Q: The target is a HepT-like domain-containing protein from Nitrospirota: MKRQRIPDLISEIKDEFNIIGILVSDIKETSNELPKSQKKKRIYEESLALKLHNFYTGCERIFQKIADDINGGVPHSIDWHKRLLKSMSLEIEKIRPSVISKETAKALEEYLAFRHVVRNIYGFEIDSERLHRLIEKLDGTYKMMKKEIDAFVDFLRELSE

The starting nanobody, numbered sequentially, is: QVQLVESGGGLVRTGGSLRLSCAASGSGGYPGIFKWYRQAPGLQREWIATIYSGGLIRYASSVEGRFTGSRENEETVYLYLNNLEPEDTAVYYCEVFVYGTGETYWGQGTQVTVSS

Modelled complex:
């Protein structure tokens, strides 16, 4: 990776994390305002499901930027989304440390799997129990991931030494 | 609760060598990222080296080639200081980021003094 790219990559990671943080707060607030009417509740849950889709998409954008600049590109297989996520929990010998822990990667797999459900024609048949379990875990997952990626940003700064 | 203890500092003549060690206890077995810093009197703390859990090691340009890091296990790392000069006189600090807690911990430091 060229040294000129390091400051840009750091800025891009931080900018994307700001957007994700706002989304996490929005999901929490929206979940706390869930109406009792079944019609209104369904509308809120569809909105929350889309916001969870966007949460994972934001995380994935960060991983794609790291893969493009450091790993030599994003995986090209049919299951490239899962391979990309898994690669972020692995050290690449002599190139980079892990971006996230294996525990964080496992937690994020649940959001990736849920995103596939939202994209299908069955999006109107949202599993409410699964949706709310993911929302309950969201803040903890986001906070741990942020700390781990901040540690990875320190590695990026070391490269410009 | 994680606690870090640095050791191995001391008084050495110019051209001498020392081995510093940093031991983290209470990490729950989670891997950590260890960093070495030093602070000379009246100066800001200077990053020296980072020892990643998978074996990757990074050095500041000011010490590369003279200082060598190594990891013994998940909780213990070393910093070998070679060809020491009076300018290397400082308190040397260890820091660890522990994945399991997501927290960063510091040691109390170990003094290295290099005499002419």

A: All structures and binding changes here are predictions, not measurements.

Q: The first candidate changes the binder's Tyr30 to Asp, Thr50 to Asn, Arg58 to Asn and Phe97 to Thr. What happens?

A: In CDR2, Thr50 hydrogen-bonds to target Glu158, and Arg58 lies against target Phe155 and Glu158. CDR3's Phe97 covers target Lys147, Glu148 and Ala151, while Tyr30 has no steady partner. The candidate ranks far worse, with no reliable pose. Shortening Arg58 and Phe97 may sacrifice packing.

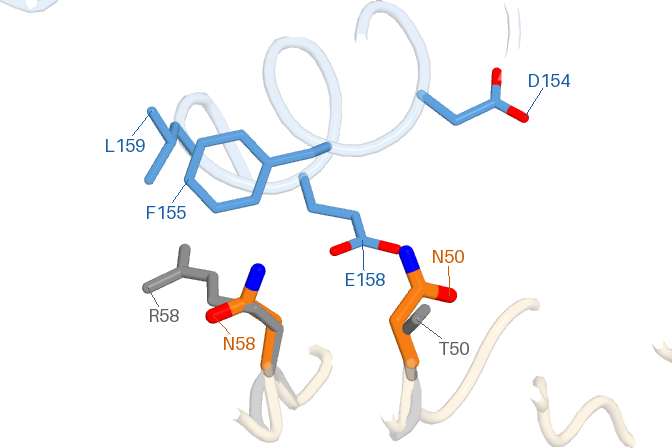
Arg58 to Asn and Thr50 to Asn, overlaid on the starting pose near target Phe155 and Glu158, with old side chains gray, new ones orange and target residues blue. Dashes in these pictures mark polar contacts in a single prediction; some don't hold up in repeat predictions, and the text doesn't count them.

Q: What about Tyr52 to Leu, Phe97 to Leu and Gly100 to Glu?

A: Tyr52 rests on target Pro97 and Phe155 and hydrogen-bonds to Glu158; Gly100 grazes target Met144. This comes out far behind in the prediction, without a dependable pose. Losing both aromatic rings and the tyrosine hydroxyl is a plausible cause.

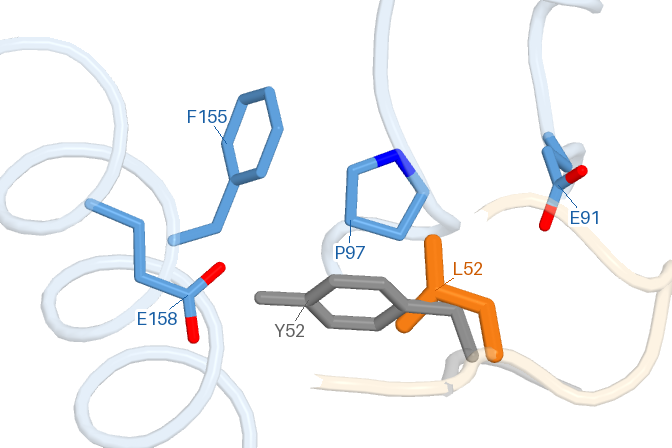
Tyr52 to Leu, overlaid near target Pro97, Phe155 and Glu158.

Q: And Leu56 to Ile with Tyr99 to Lys?

A: Leu56 nestles among target Lys94, Arg96, Pro97 and Phe155; Tyr99 meets target Ser101 and Glu148. The pair is predicted to boost binding and becomes the current lead. Ile56 additionally reaches target Ile95, Lys99 hydrogen-bonds to target Ser98, and the binder's Ser53 bonds to target Glu91. These gains apparently outweigh a lost salt bridge between binder Glu103 and target Lys147.

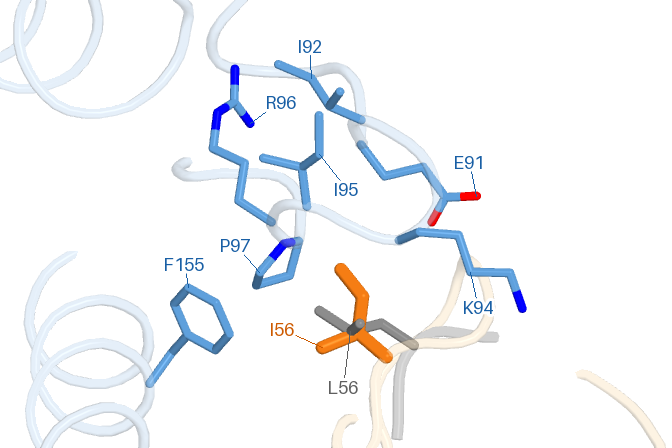
Leu56 to Ile among target Lys94, Ile95, Arg96, Pro97 and Phe155.

Q: How do Arg58 to Lys, Tyr59 to Ser, Lys99 to Arg and Thr101 to Ser fare?

A: Arg58 contacts target Phe155, Glu158 and Leu159, Lys99 holds target Ser98, Thr101 brushes target Met144, and Tyr59 lacks a steady contact. The set ranks far worse and yields no trustworthy pose. The contacts don't explain why such mostly conservative mutations cost so much.

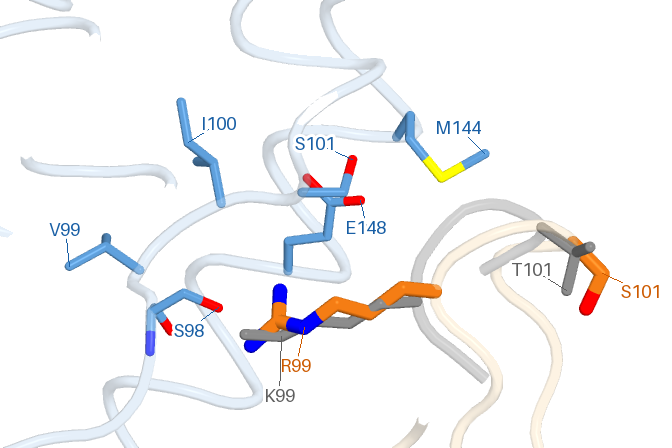
Lys99 to Arg and Thr101 to Ser, overlaid near target Ser98 and Met144.

Q: What follows from Tyr30 to Arg, Pro31 to Asp, Gly55 to Asp and Thr101 to Gln?

A: In CDR1, Tyr30 now leans on target Glu103 and Pro31 has no regular partner. Gly55 and Thr101 skim target Lys94 and Met144, respectively. The candidate comes out far ahead in the prediction and becomes the current lead. Asp55 packs against target Glu93 and Lys94, while the backbones of binder Gly100 and Gly102 hydrogen-bond to target Glu148 and Lys147. Better-seated loops may offset Asp31 and Asp55 lying near target glutamates, but no mutation can be credited alone.

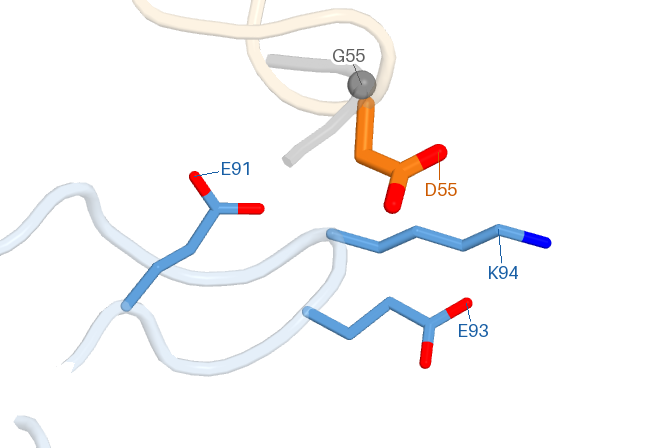
Gly55 to Asp beside target Glu91, Glu93 and Lys94.

Q: What of Ile33 to Phe, Thr50 to Ala, Ser53 to Ala and Phe97 to Thr?

A: Ile33 just reaches target Ala151, which Phe97 also covers; Thr50 and Ser53 bond to target Glu158 and Glu91. These mutations are predicted to diminish binding sharply, leaving the pose uncertain. Alanine cannot make those side-chain hydrogen bonds, which probably contributes.

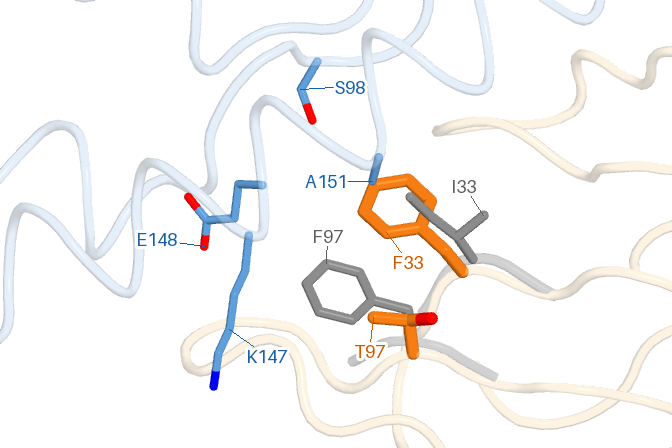
Ile33 to Phe and Phe97 to Thr, overlaid near target Lys147, Glu148 and Ala151.

Q: And Ser53 to His with Gly100 to Asp?

A: Ser53 bonds to target Glu91, and Gly100's backbone to target Glu148. The pair ranks worse. Both bonds disappear: His53 only grazes Glu91, and Asp100 sits near target Glu103, where repulsion may add to the cost.

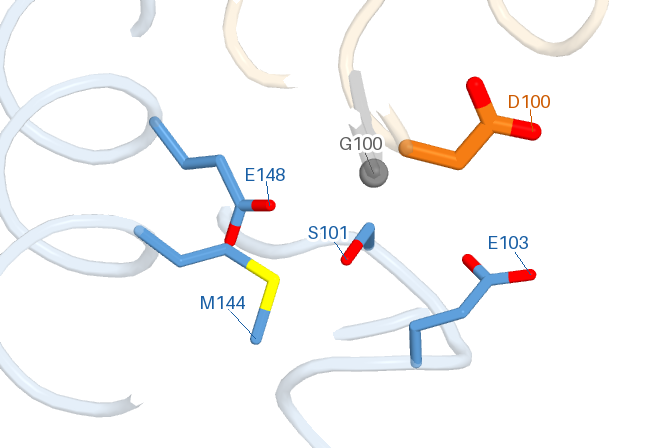
Gly100 to Asp near target Glu103 and Glu148.

Q: How about Thr50 to His, Ser53 to Ala, Ile56 to Leu and Gly100 to Arg?

A: Thr50, Ser53 and Gly100 hydrogen-bond to target glutamates, and Ile56 sits between the target's Glu91–Pro97 loop and Phe155. The candidate falls far behind in the prediction, with no credible pose. Leu56 was accommodated at the start, so disrupted hydrogen bonding seems the likelier cause.

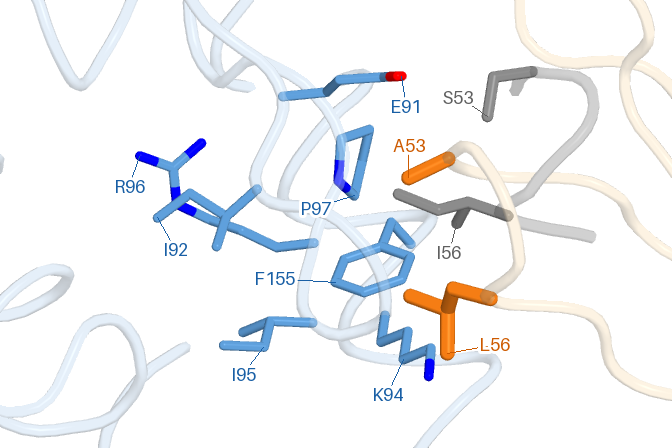
Ile56 to Leu and Ser53 to Ala near target Glu91, Pro97 and Phe155.

Q: What do Gly32 to Leu, Gly54 to Glu and Arg58 to Lys do?

A: Neither glycine has a steady contact. Arg58 lies on target Phe155, Glu158 and Leu159, bonds to Glu158's backbone, and is close to target Arg3. The trio ranks better and becomes the current lead. Lys58 keeps the packing without that bond or the nearby positive charge, so reduced repulsion may help. Leu32 and Glu54 find no steady partners, but could influence loop shape.

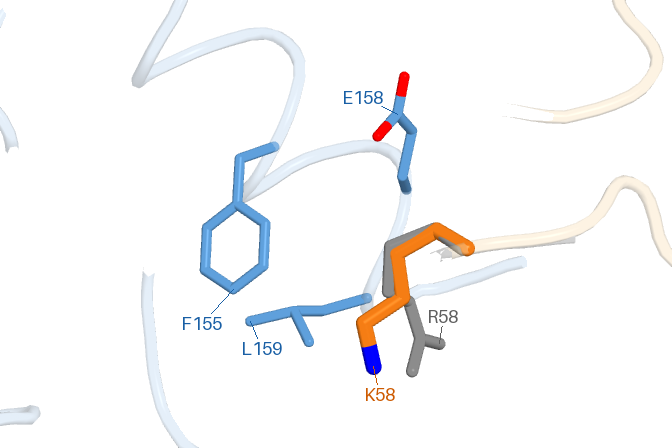
Arg58 to Lys against target Phe155, Glu158 and Leu159.

Q: And Ile33 to Leu, Lys58 to Pro and Lys99 to Gln?

A: Ile33 brushes target Ala151, Lys58 lines the target's Phe155–Leu159 stretch, and Lys99 bonds to target Ser98 while touching Ile100 and Ser101. Predicted binding diminishes greatly, and no reliable pose emerges. Proline lacks lysine's reach and might distort the binder's strand.

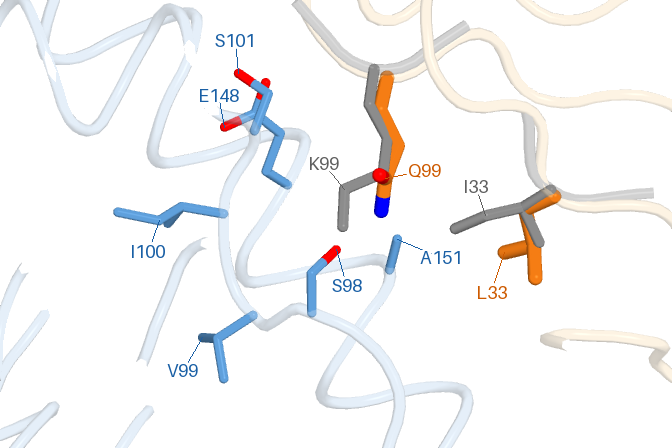
Lys99 to Gln and Ile33 to Leu near target Ser98 and Ala151.

Q: What comes of Ile56 to Val, Phe97 to Leu and Gly102 to Glu?

A: Ile56 contacts the target loop and Phe155, Phe97 covers the target helix at Lys147–Ala151, and Gly102's backbone bonds to target Lys147. This ranks far worse, its pose unresolved. Smaller hydrophobic side chains may leave both patches underfilled.

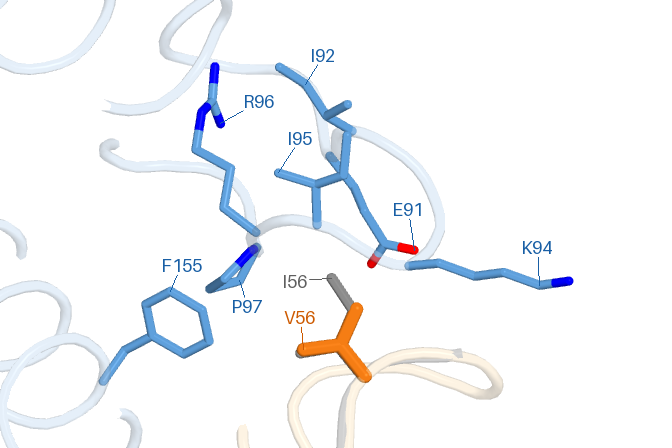
Ile56 to Val, overlaid near target Lys94, Pro97 and Phe155.

Q: What about Lys35 to Leu, Tyr52 to Asp and Ile56 to Val?

A: Lys35 forms a salt bridge with target Asp154, while Tyr52 and Ile56 share target Pro97 and Phe155. The prediction puts this far behind, with no convincing pose. Leucine cannot keep the bridge, and Asp52 would likely repel target Glu158, formerly the tyrosine's partner.

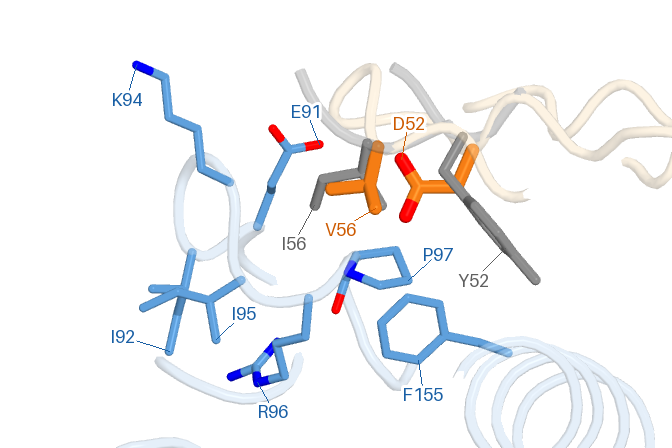
Tyr52 to Asp and Ile56 to Val, overlaid near target Pro97 and Phe155.

Q: And Asp55 to Arg with Lys99 to Tyr?

A: Asp55 lies against target Glu93 and Lys94, near Glu91; Lys99 bonds to target Ser98's side chain and backbone. The pair ranks worse. Arg55 touches Glu93 without forming a salt bridge, and Tyr99 keeps only the backbone bond to Ser98. Binder Ile56 also loses target Phe155, and Gly102 loses target Lys147, suggesting poorer seating despite a new bridge from Lys35 to target Glu158.

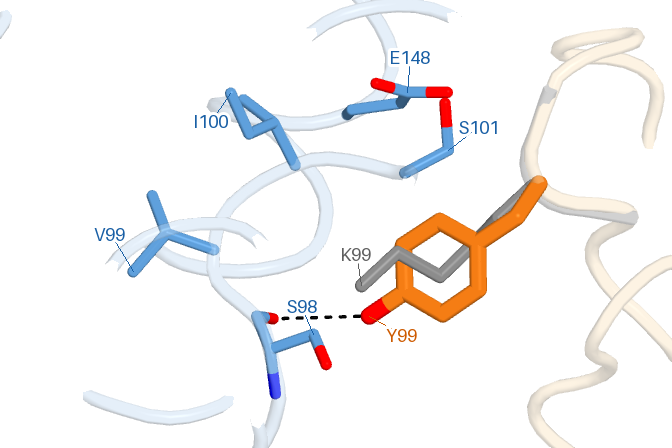
Lys99 to Tyr near target Ser98, Ser101 and Glu148.

Q: How do Tyr59 to Gly and Lys99 to Arg compare?

A: Tyr59 skims target Glu161, and Lys99 holds target Ser98. The candidate comes out about level in the prediction, so the current lead stays. Gly59 still grazes Glu161, and Arg99 retains the bond to Ser98's backbone, suggesting either long, basic side chain can serve.

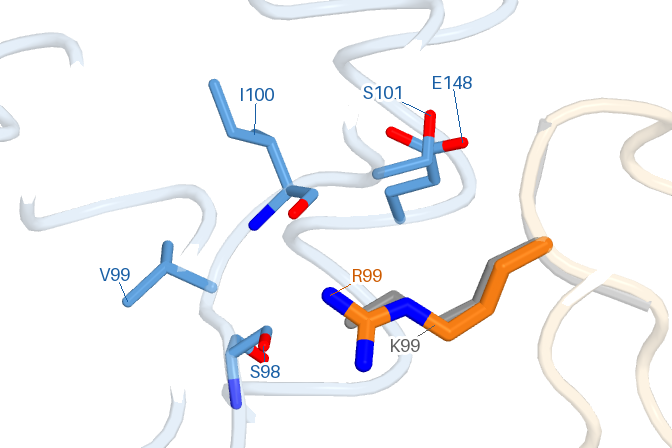
Lys99 to Arg beside target Ser98.

Q: What about Ser53 to Phe with Gly100 to Ala?

A: Ser53 bonds to target Glu91, and Gly100's backbone to target Glu148. The pair is predicted to diminish binding severely, with no dependable pose. Phenylalanine lacks the hydroxyl, and even alanine may restrict a backbone shape that glycine allows.

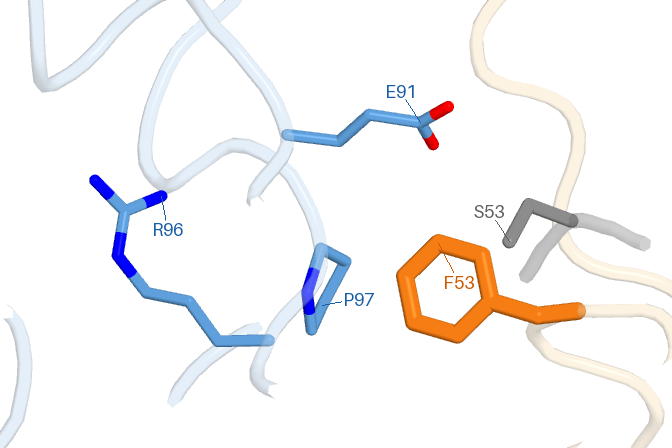
Ser53 to Phe near target Glu91, Arg96 and Pro97.

Q: And Ser53 to Tyr, Asp55 to Gln and Gln101 to Leu?

A: Ser53 holds target Glu91, Asp55 meets target Glu93 and Lys94, and Gln101 brushes target Met144. This ranks far worse. Tyr53 packs on target Glu91 and Pro97 and bonds to Ser98's backbone, Gln55 bonds to target Glu93, and Leu101 still barely reaches Met144. Losing the hydrogen bond to Glu91 may matter, but the contacts don't explain so large a drop.

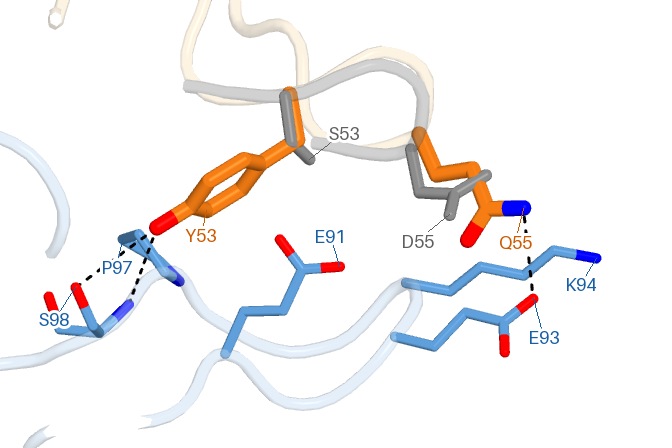
Asp55 to Gln and Ser53 to Tyr near target Glu91, Glu93 and Ser98.

Q: Which design is best overall?

A: The current lead, which ranks far better than the start and has a confidently predicted interface. It carries Tyr30 to Arg, Pro31 to Asp, Gly32 to Leu, Gly54 to Glu, Gly55 to Asp, Leu56 to Ile, Arg58 to Lys, Tyr99 to Lys and Thr101 to Gln: QVQLVESGGGLVRTGGSLRLSCAASGSGGRDLIFKWYRQAPGLQREWIATIYSEDIIKYASSVEGRFTGSRENEETVYLYLNNLEPEDTAVYYCEVFVKGQGETYWGQGTQVTVSS

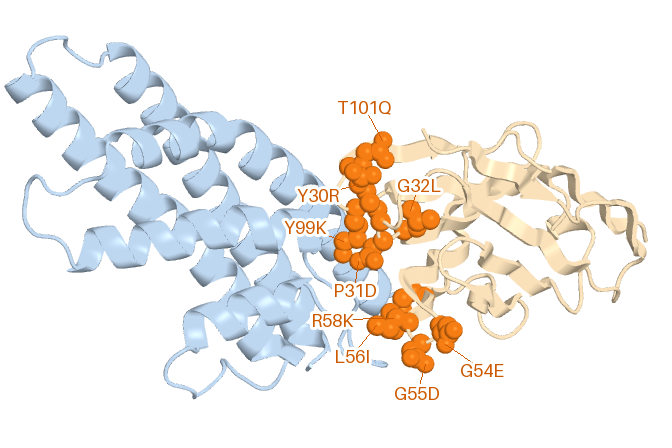
The final complex, with the target pale blue, the binder pale orange and mutated side chains as orange spheres.

Q: What does this target want from a binder?

A: The predictions favor packing around target Pro97 and Phe155, supplied by the binder's aromatic Tyr52, branched Ile56 and long Lys58. Framework Trp47 rests on target Glu158 and Glu161, and Phe97's ring covers the Lys147–Ala151 patch.

Polar anchors surround this core: binder Lys35 for target Asp154, small hydroxyl-bearing Thr50 and Ser53 for target Glu158 and Glu91, and lysine or arginine at 99 for target Ser98. Glycines at 100 and 102 offer their backbones to target Glu148 and Lys147.

The predictions disfavor losing the rings at binder positions 52 and 97, replacing Ser53 or Gly100, and reversing Asp55's charge merely because glutamates are nearby. Since the mutations came in groups, each individual preference remains an inference.